Q: How can a helical binder cover a surface where aromatic and aliphatic side chains lie among charged groups and exposed backbone? The site is on the Ig-like C2-type domain of human V-set and immunoglobulin domain-containing protein 1.

The target is: PSKPLCSVQGRPETGHTISLSCLSALGTPSPVYYWHKLEGRDIVPVKENFNPTTGILVIGNLTNFEQGYYQCTAINRLGNSSCEIDLT

The starting 94-residue minibinder is: SEEERRVERQIAETKQDIEETKGVLRILAGLRQMYLRKKAKSGGEDAEAYQDLINQAESDMRNFRQDKRNFKALLARKKAELAALRAARRAASH

This is the structural model for those sequences.
């Protein structure tokens, strides 16, 4: 798919809920989305609420431990592409 | 004829759809294997999170395998349609 657009909704402050969105506007058919948190060269799982249909990851009650780099990978028949969000 | 050429294009498109679907399945299988390896080295909440990603990948693979089956059935129907159009053209030429 085309390079997805990553965005943040909400105020990224401790104690607030935010949403991370991943949308490939030009992907046909609609891609599937996979979210990872990046720690150095390693990938760690995202434990927060993810809706794979919408590509939205909700981080309720943001804490210092949830801050970091988040990567969304969009995959469809044409291949895969990624975008990142810096929540530091 | 125009009809034969249209169906020929549809066959080529469907063959491409099948190959692309196989490509997605390979990517998802790779992700699933990576998550399995990471889960084996993890415990507690991390292991559970990897299991969720494995379940997501398995669900997506099932959906794309169904898409591949659907495309293969469509390809068979289009090939039959082309054969019928060619037979009708040959009959009309005589």
């Amino acid at each position: 798919p085309s390079k997805p657009l990553c965005s943040v909704q909400g105020r990224p402050e401790t104690g607030h809920t935010i949403s991370l969105s991943c949308l490939s506007a030009l992907g046909t058919p609609s891609p599937v989305y996979y979210w990872h948190k990046l720690e150095g060269r390693d990938i760690v799982p995202v434990k927060e609420n993810f809706n794979p249909t919408t590509g939205i990851l909700v981080i309720g009650n943001l804490t210092n431990f949830e801050q970091g780099y988040y990567q969304c990978t969009a995959i469809n028949r044409l291949g895969n592409s990624s975008c990142e969000i810096d929540l530091t | 004829s125009e009809e034969e050429r249209r169906v020929e294009r549809q066959i080529a498109e469907t063959k491409q759809d099948i190959e692309e679907t196989k490509g997605v399945l390979r990517i998802l299988a790779g992700l699933r294997q990576m998550y399995l390896r990471k889960k084996a080295k993890s415990g507690g909440e991390d292991a559970e999170a990897y299991q969720d990603l494995i379940n997501q990948a398995e669900s997506d693979m099932r959906n794309f395998r169904q898409d591949k089956r659907n495309f293969k059935a469509l390809l068979a129907r289009k090939k039959a349609e082309l054969a019928a159009l060619r037979a009708a053209r040959r009959a009309a030429s005589h």

A: It has to bury nonpolar surface without stranding polar groups. The structures and binding changes discussed here all come from computation, with no laboratory measurement. Each mutant alters the binder and is built on, and compared with, the best design so far.

Q: Is p.Glu20Gln/p.Leu31Phe enhancing, neutral or detrimental for affinity?

A: Neutral in the prediction, so it is not kept. On binder helix 1, Gln20 trades a salt bridge with target Arg77 for packing against target Leu78. Phe31 keeps the leucine's contact with target Tyr34 and adds Thr73 and Ile75. Gains and losses may cancel.

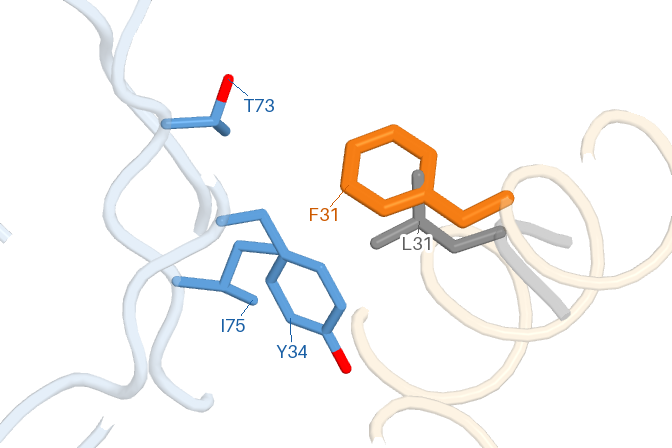
Here p.Leu31Phe appears with the old side chain gray, the new one orange, and target Tyr34, Thr73 and Ile75 blue. The close-ups each come from a single predicted structure, whose polar contacts are dashed; some don't hold up in repeat predictions, and the text doesn't count them.

Q: Should p.Leu53Val/p.Gln56Arg be avoided?

A: Yes, predicted binding drops sharply. On binder helix 2, Leu53 only grazes the target, while Gln56 hydrogen-bonds to target Tyr33 and Tyr34. The mutant has no reliable placement, so no new contacts explain the loss.

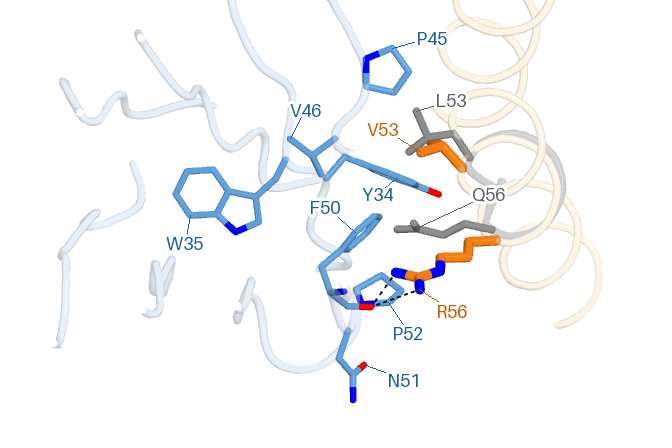
The p.Leu53Val/p.Gln56Arg pair is shown near target Tyr34, Pro45 and Phe50.

Q: Does p.Asp17Gln/p.Glu45Tyr improve binding?

A: No, modelled binding is about the same, and the starting design stays. Binder residue 17 gives up its salt bridge with target Arg77, while binder Tyr45 rests against target Lys47 as the glutamate does. That bridge seems dispensable.

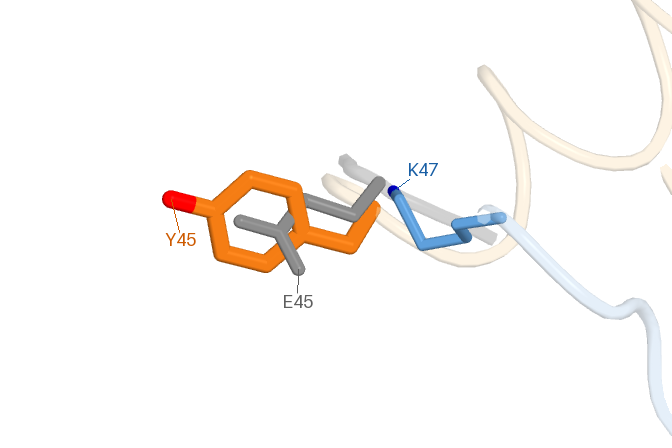
Binder p.Glu45Tyr is shown beside target Lys47.

Q: My colleague thinks p.Glu20Asn/p.Tyr50Phe binds more poorly. Is that true?

A: No, it is predicted to bind more strongly, and both substitutions carry forward. Binder Asn20 touches target Arg77 without the former salt bridge. Binder Phe50 loses the tyrosine's hydrogen bond to the target Ile43 backbone but lies against Val44 as well as Pro45. A plain ring may suit that nonpolar patch, though neither change is tested alone.

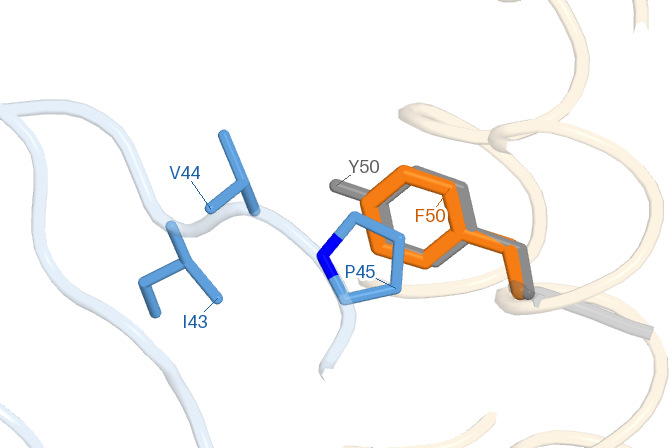
Binder p.Tyr50Phe is shown with target Ile43, Val44 and Pro45.

Q: How would you classify p.Met34Leu/p.Leu53Val?

A: Strongly detrimental, by prediction. Beforehand, binder Met34 meets target Ile43 and binder Leu53 skims the surface; afterwards, no dependable complex emerges. Val53 recurs in a large loss, which casts suspicion on it without isolating it.

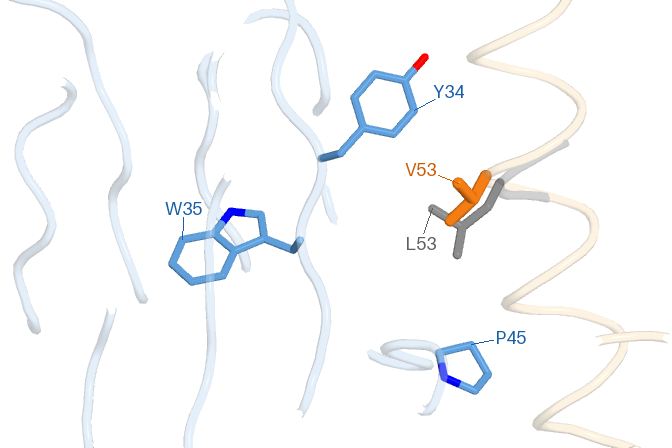
Overlaid on the earlier pose, p.Leu53Val appears near target Tyr34, Trp35 and Pro45.

Q: Is p.Asp17Tyr/p.Gln56Met one to avoid?

A: Yes, expected binding falls steeply. It replaces binder Asp17, which pairs with target Arg77, and binder Gln56, which hydrogen-bonds to the target Tyr33 backbone. The new arrangement is too uncertain to blame either.

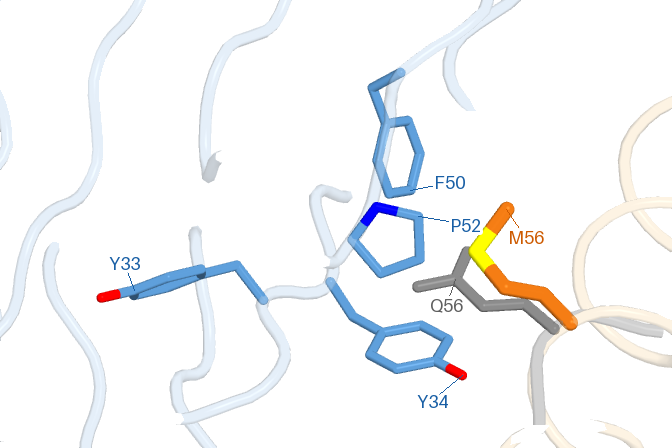
Target Tyr33, Tyr34, Phe50 and Pro52 are drawn around p.Gln56Met.

Q: Is p.Tyr35Leu/p.Phe50Ala an improvement?

A: No, a large predicted regression, with no trustworthy binding mode. Binder Tyr35 lies against target Tyr34 and hydrogen-bonds to His36, while binder Phe50 covers target Val44 and Pro45. Removing both rings probably strips away too much packing.

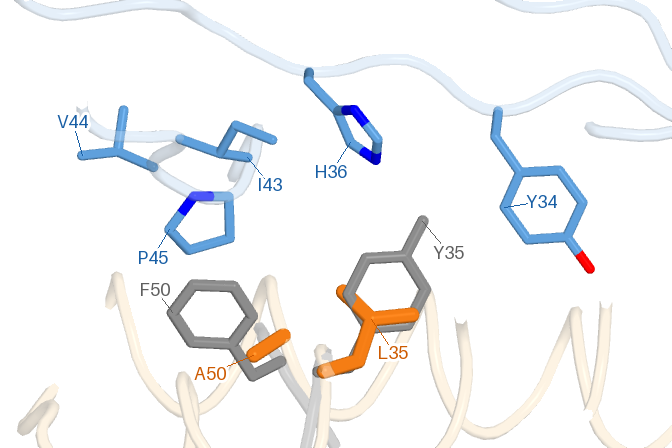
Overlaid on the earlier pose, p.Tyr35Leu/p.Phe50Ala appears with target Tyr34, His36, Val44 and Pro45.

Q: Does p.Leu53Lys/p.Phe71Met weaken binding, as my colleague suspects?

A: Yes, the prediction is much weaker binding. Unlike the leucine, binder Lys53 hydrogen-bonds to the target backbone at Lys47 and Glu48, but binder Met71 scarcely reaches target Arg77, which the phenylalanine contacts. The binder shifts, and its Tyr35 loses the hydrogen bond to target His36. The new bonds apparently come at the cost of the wider fit.

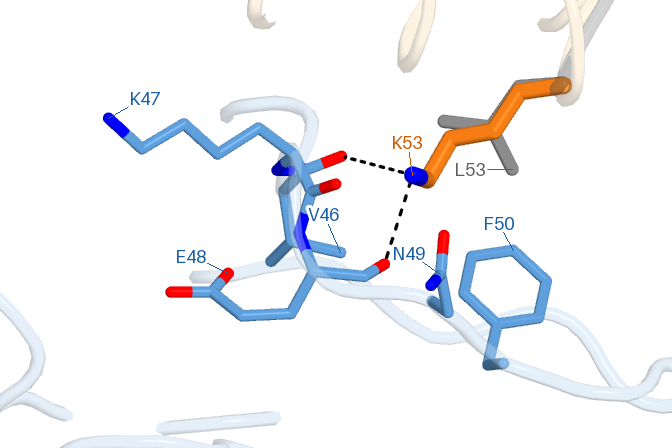
With the old binder overlaid on the new pose, p.Leu53Lys appears near target Val46, Lys47, Glu48 and Phe50.

Q: Is the effect of p.Ile27Ser/p.Gln56Met enhancing, neutral or detrimental?

A: Enhancing, as modelled, and this becomes the best design so far. Binder Ser27 exchanges packing against target Ile75 for a hydrogen bond to the Asn76 backbone and contact with Gly79. Binder Met56 loses the bond to target Tyr33, keeps its own backbone bond to Tyr34, and extends its packing from target Tyr34 and Phe50 to Pro52. Since Met56 fares badly alongside binder Tyr17, the accompanying substitution evidently matters.

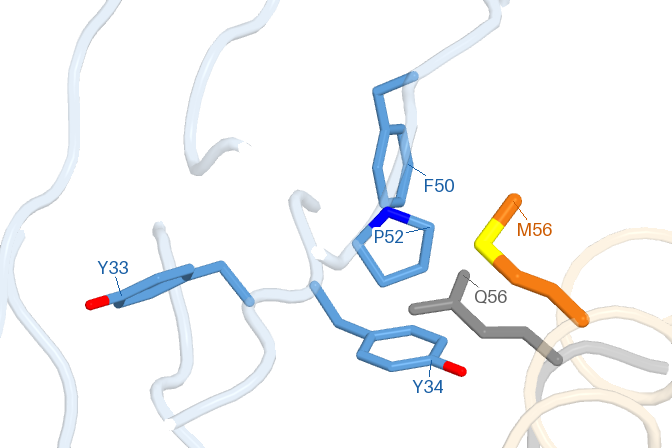
Binder p.Gln56Met is shown with target Tyr33, Tyr34, Phe50 and Pro52.

Q: Should I avoid p.Asp17Trp/p.Val24Ile?

A: No, it boosts predicted binding, and both are kept. Binder Trp17 settles against target Thr28, which the aspartate by now only brushes. Binder Ile24 retains the valine's contacts with target Pro29, Asn76 and Arg77 and adds Ile75. Together, the larger side chains plausibly fill space beside these loops.

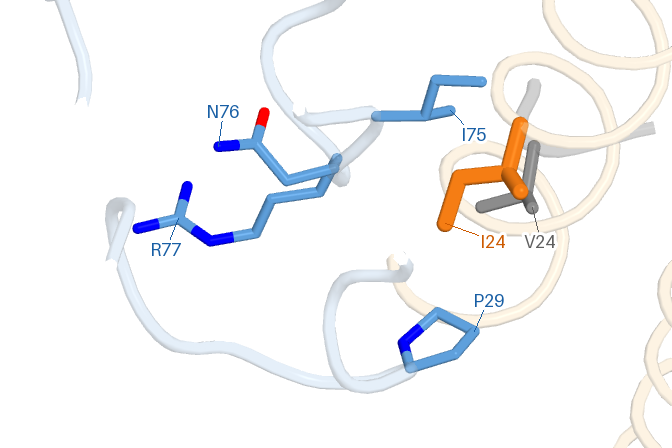
Target Pro29, Ile75, Asn76 and Arg77 are drawn around p.Val24Ile.

Q: Does p.Asn20Glu/p.Ser27Val represent an improvement?

A: No, computed binding is far worse. Binder Glu20 regains the salt bridge with target Arg77 but loses the hydrogen bond that asparagine now makes to the Thr28 backbone. Binder Ser27, by now touching target Ile75 and bonded to Asn80, gives way to a valine that only packs. Those hydrogen bonds may be worth more than their replacements.

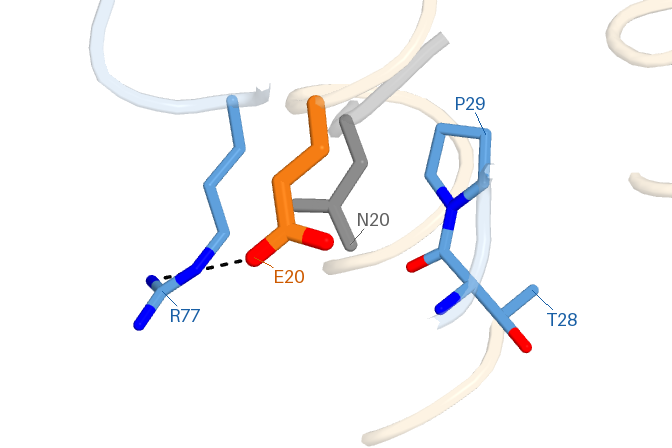
Binder p.Asn20Glu is shown with target Thr28, Pro29 and Arg77.

Q: My colleague expects poorer binding from p.Ser27Gln/p.Ala49Ile. Do you agree?

A: Yes, far poorer in the prediction. Binder Ser27 sits against target Ile75, and binder Ala49 against target Pro45. Larger residues might crowd these spots, but there is no credible complex to confirm it.

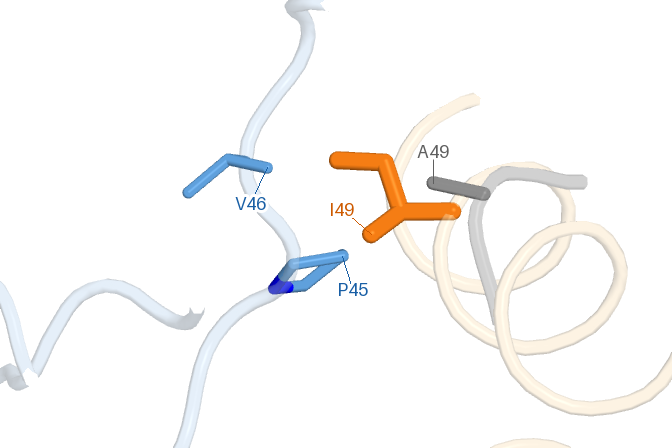
Overlaid on the earlier pose, p.Ala49Ile appears beside target Pro45 and Val46.

Q: Which class fits p.Trp17Met/p.Asn20Glu?

A: Detrimental, with a large predicted loss. Binder Met17 still touches target Thr28, while binder Glu20 again swaps the bond to that residue's backbone for a salt bridge with target Arg77. The repetition suggests that the neutral amide, which can donate a hydrogen bond, fits better here.

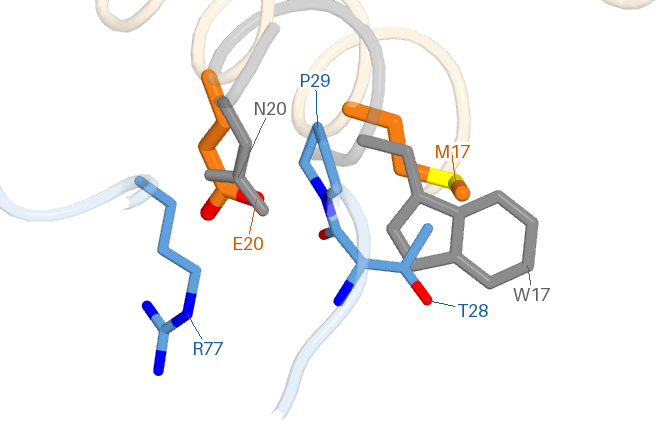
The p.Trp17Met/p.Asn20Glu pair is shown with target Thr28, Pro29 and Arg77.

Q: Should p.Trp17Ser/p.Ala57Met be avoided?

A: Yes, modelled binding drops greatly. Binder Met57 packs against target Tyr34, where alanine offers a backbone hydrogen bond, and binder Ser17 finds no lasting contact. Binder Asn20, Thr21 and Ile24 also lose contacts with target Thr28 or Pro29, suggesting that helix 1 loosens from that loop.

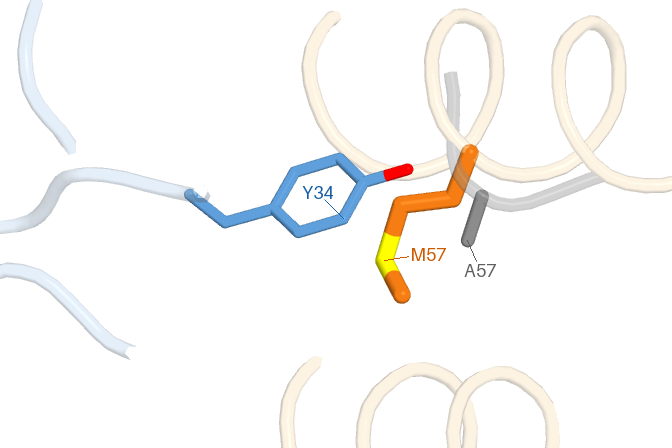
Binder p.Ala57Met is shown beside target Tyr34.

Q: Does p.Trp17Asn/p.Leu28Trp bind better?

A: No, it is a major predicted regression with no settled placement. The binder loses its ring against target Thr28, and tryptophan may be too bulky where binder Leu28 meets target Tyr34 and Ile75.

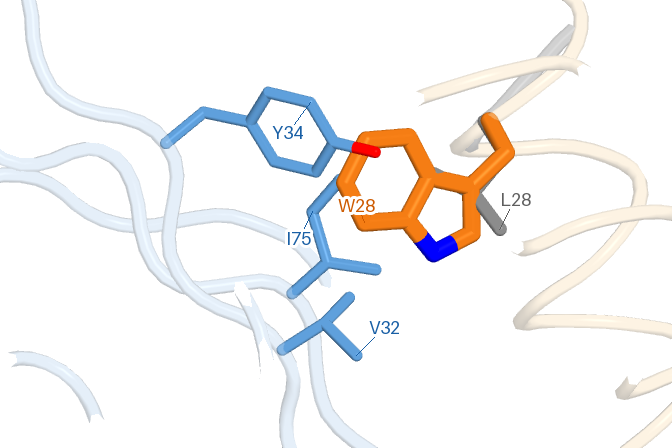
Overlaid on the earlier pose, p.Leu28Trp appears with target Val32, Tyr34 and Ile75.

Q: Is p.Trp17Tyr/p.Tyr35Val a weaker binder, as my colleague believes?

A: Yes, it is expected to be much weaker, and its position is unresolved. Valine cannot reproduce binder Tyr35's hydrogen bond to target His36, though replacing the tryptophan against target Thr28 could also contribute.

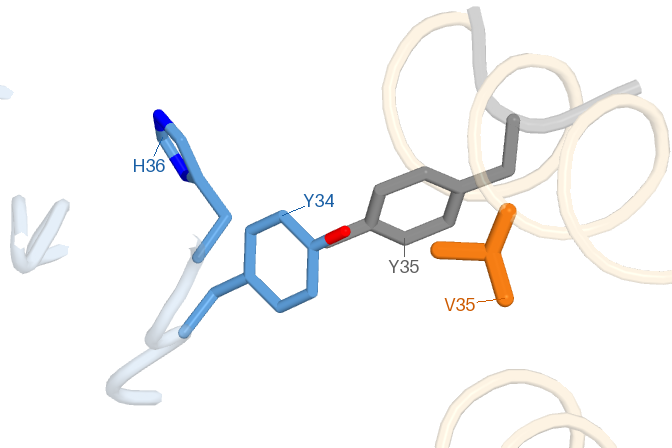
Target Tyr34 and His36 are drawn beside p.Tyr35Val.

Q: Is p.Phe50Tyr/p.Met56Gln enhancing, neutral or detrimental?

A: Severely detrimental, as computed, with no convincing complex. Both reversions add polarity, at target Val44 and Pro45 and at target Phe50 and Pro52 respectively. Yet the starting design accommodates both residues, so contacts do not explain so large a loss.

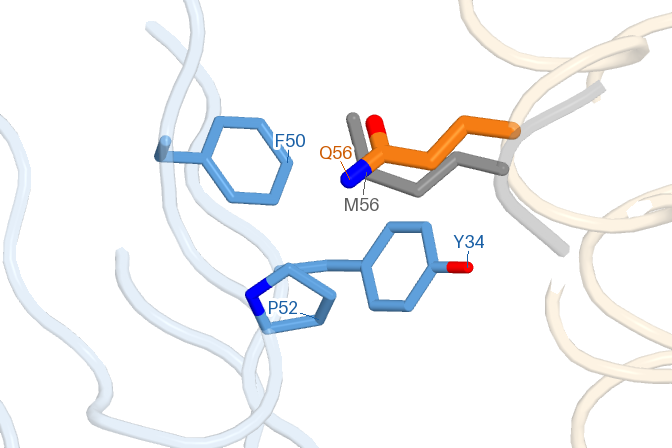
Binder p.Met56Gln is shown with target Tyr34, Phe50 and Pro52.

Q: Would you avoid p.Met56Trp/p.Asp60Ile?

A: Yes, predicted binding plunges, and the binder cannot be placed reliably. Rigid tryptophan may not fit where methionine lies against target Tyr34, Phe50 and Pro52, and isoleucine's side chain cannot replace binder Asp60's hydrogen bond to that tyrosine.

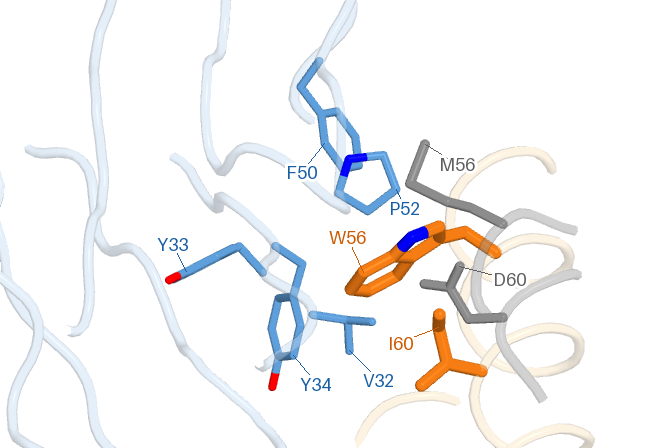
The p.Met56Trp/p.Asp60Ile pair is shown near target Val32, Tyr34, Phe50 and Pro52.

Q: Does p.Leu31Met/p.Met56Ile improve on the best design so far?

A: No, modelled binding is far worse, with no clear docking arrangement. Binder Leu31 and Met56 both contact target Tyr34. Their replacements are also hydrophobic, so shape probably matters at one or both positions.

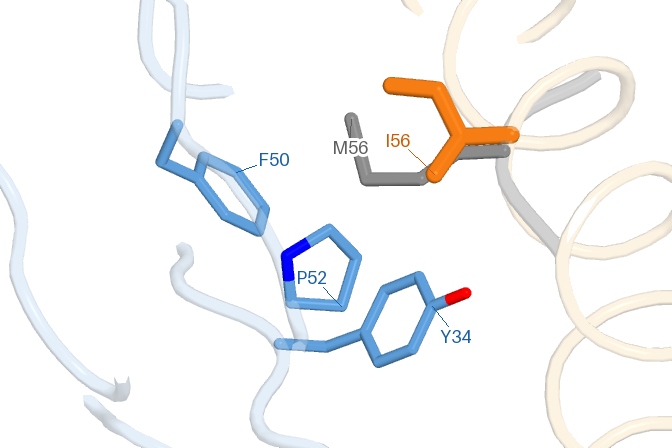
Overlaid on the earlier pose, p.Met56Ile appears with target Tyr34, Phe50 and Pro52.

Q: Which design is best overall?

A: The one carrying p.Asp17Trp/p.Glu20Asn/p.Val24Ile/p.Ile27Ser/p.Tyr50Phe/p.Gln56Met. It is predicted to bind far better than the start, with a confidently modelled interface.

Its sequence is: SEEERRVERQIAETKQWIENTKGILRSLAGLRQMYLRKKAKSGGEDAEAFQDLINMAESDMRNFRQDKRNFKALLARKKAELAALRAARRAASH

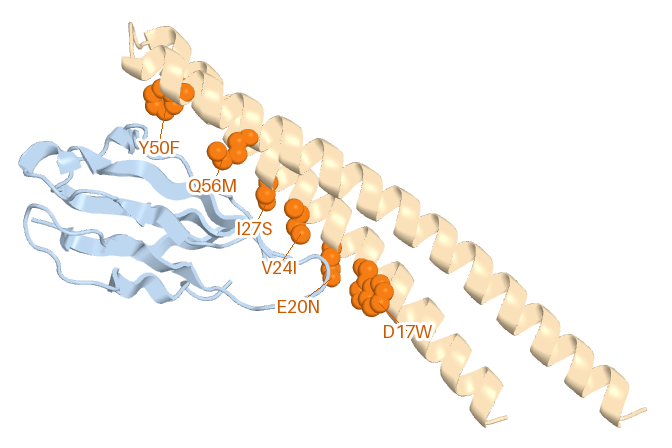
The whole final complex shows the target in pale blue, the binder in pale orange and the substituted side chains as orange spheres.

Q: What does this target want from a binder?

A: The predictions favor fitted nonpolar packing with a few well-placed hydrogen bonds, though paired substitutions leave individual credit uncertain. On binder helix 1, they favor bulky Trp17 and branched Ile24, with small polar Asn20 and Ser27, facing the target around Thr28, Pro29 and Ile75 through Asn80.

Around target Tyr34, they favor binder leucines at 28 and 31, flexible Met56 and hydrogen-bonding Asp60, with binder Tyr35 also bonding to target His36. The nonpolar ring of binder Phe50 covers target Val44 and Pro45.

They argue against restoring binder Glu20 for the sake of a salt bridge, replacing binder Leu53 with valine or lysine, and removing the binder's rings at 17, 35 or 50. Mutants that add bulk at binder positions 27, 28, 49, 56 or 57 of this design also fare poorly.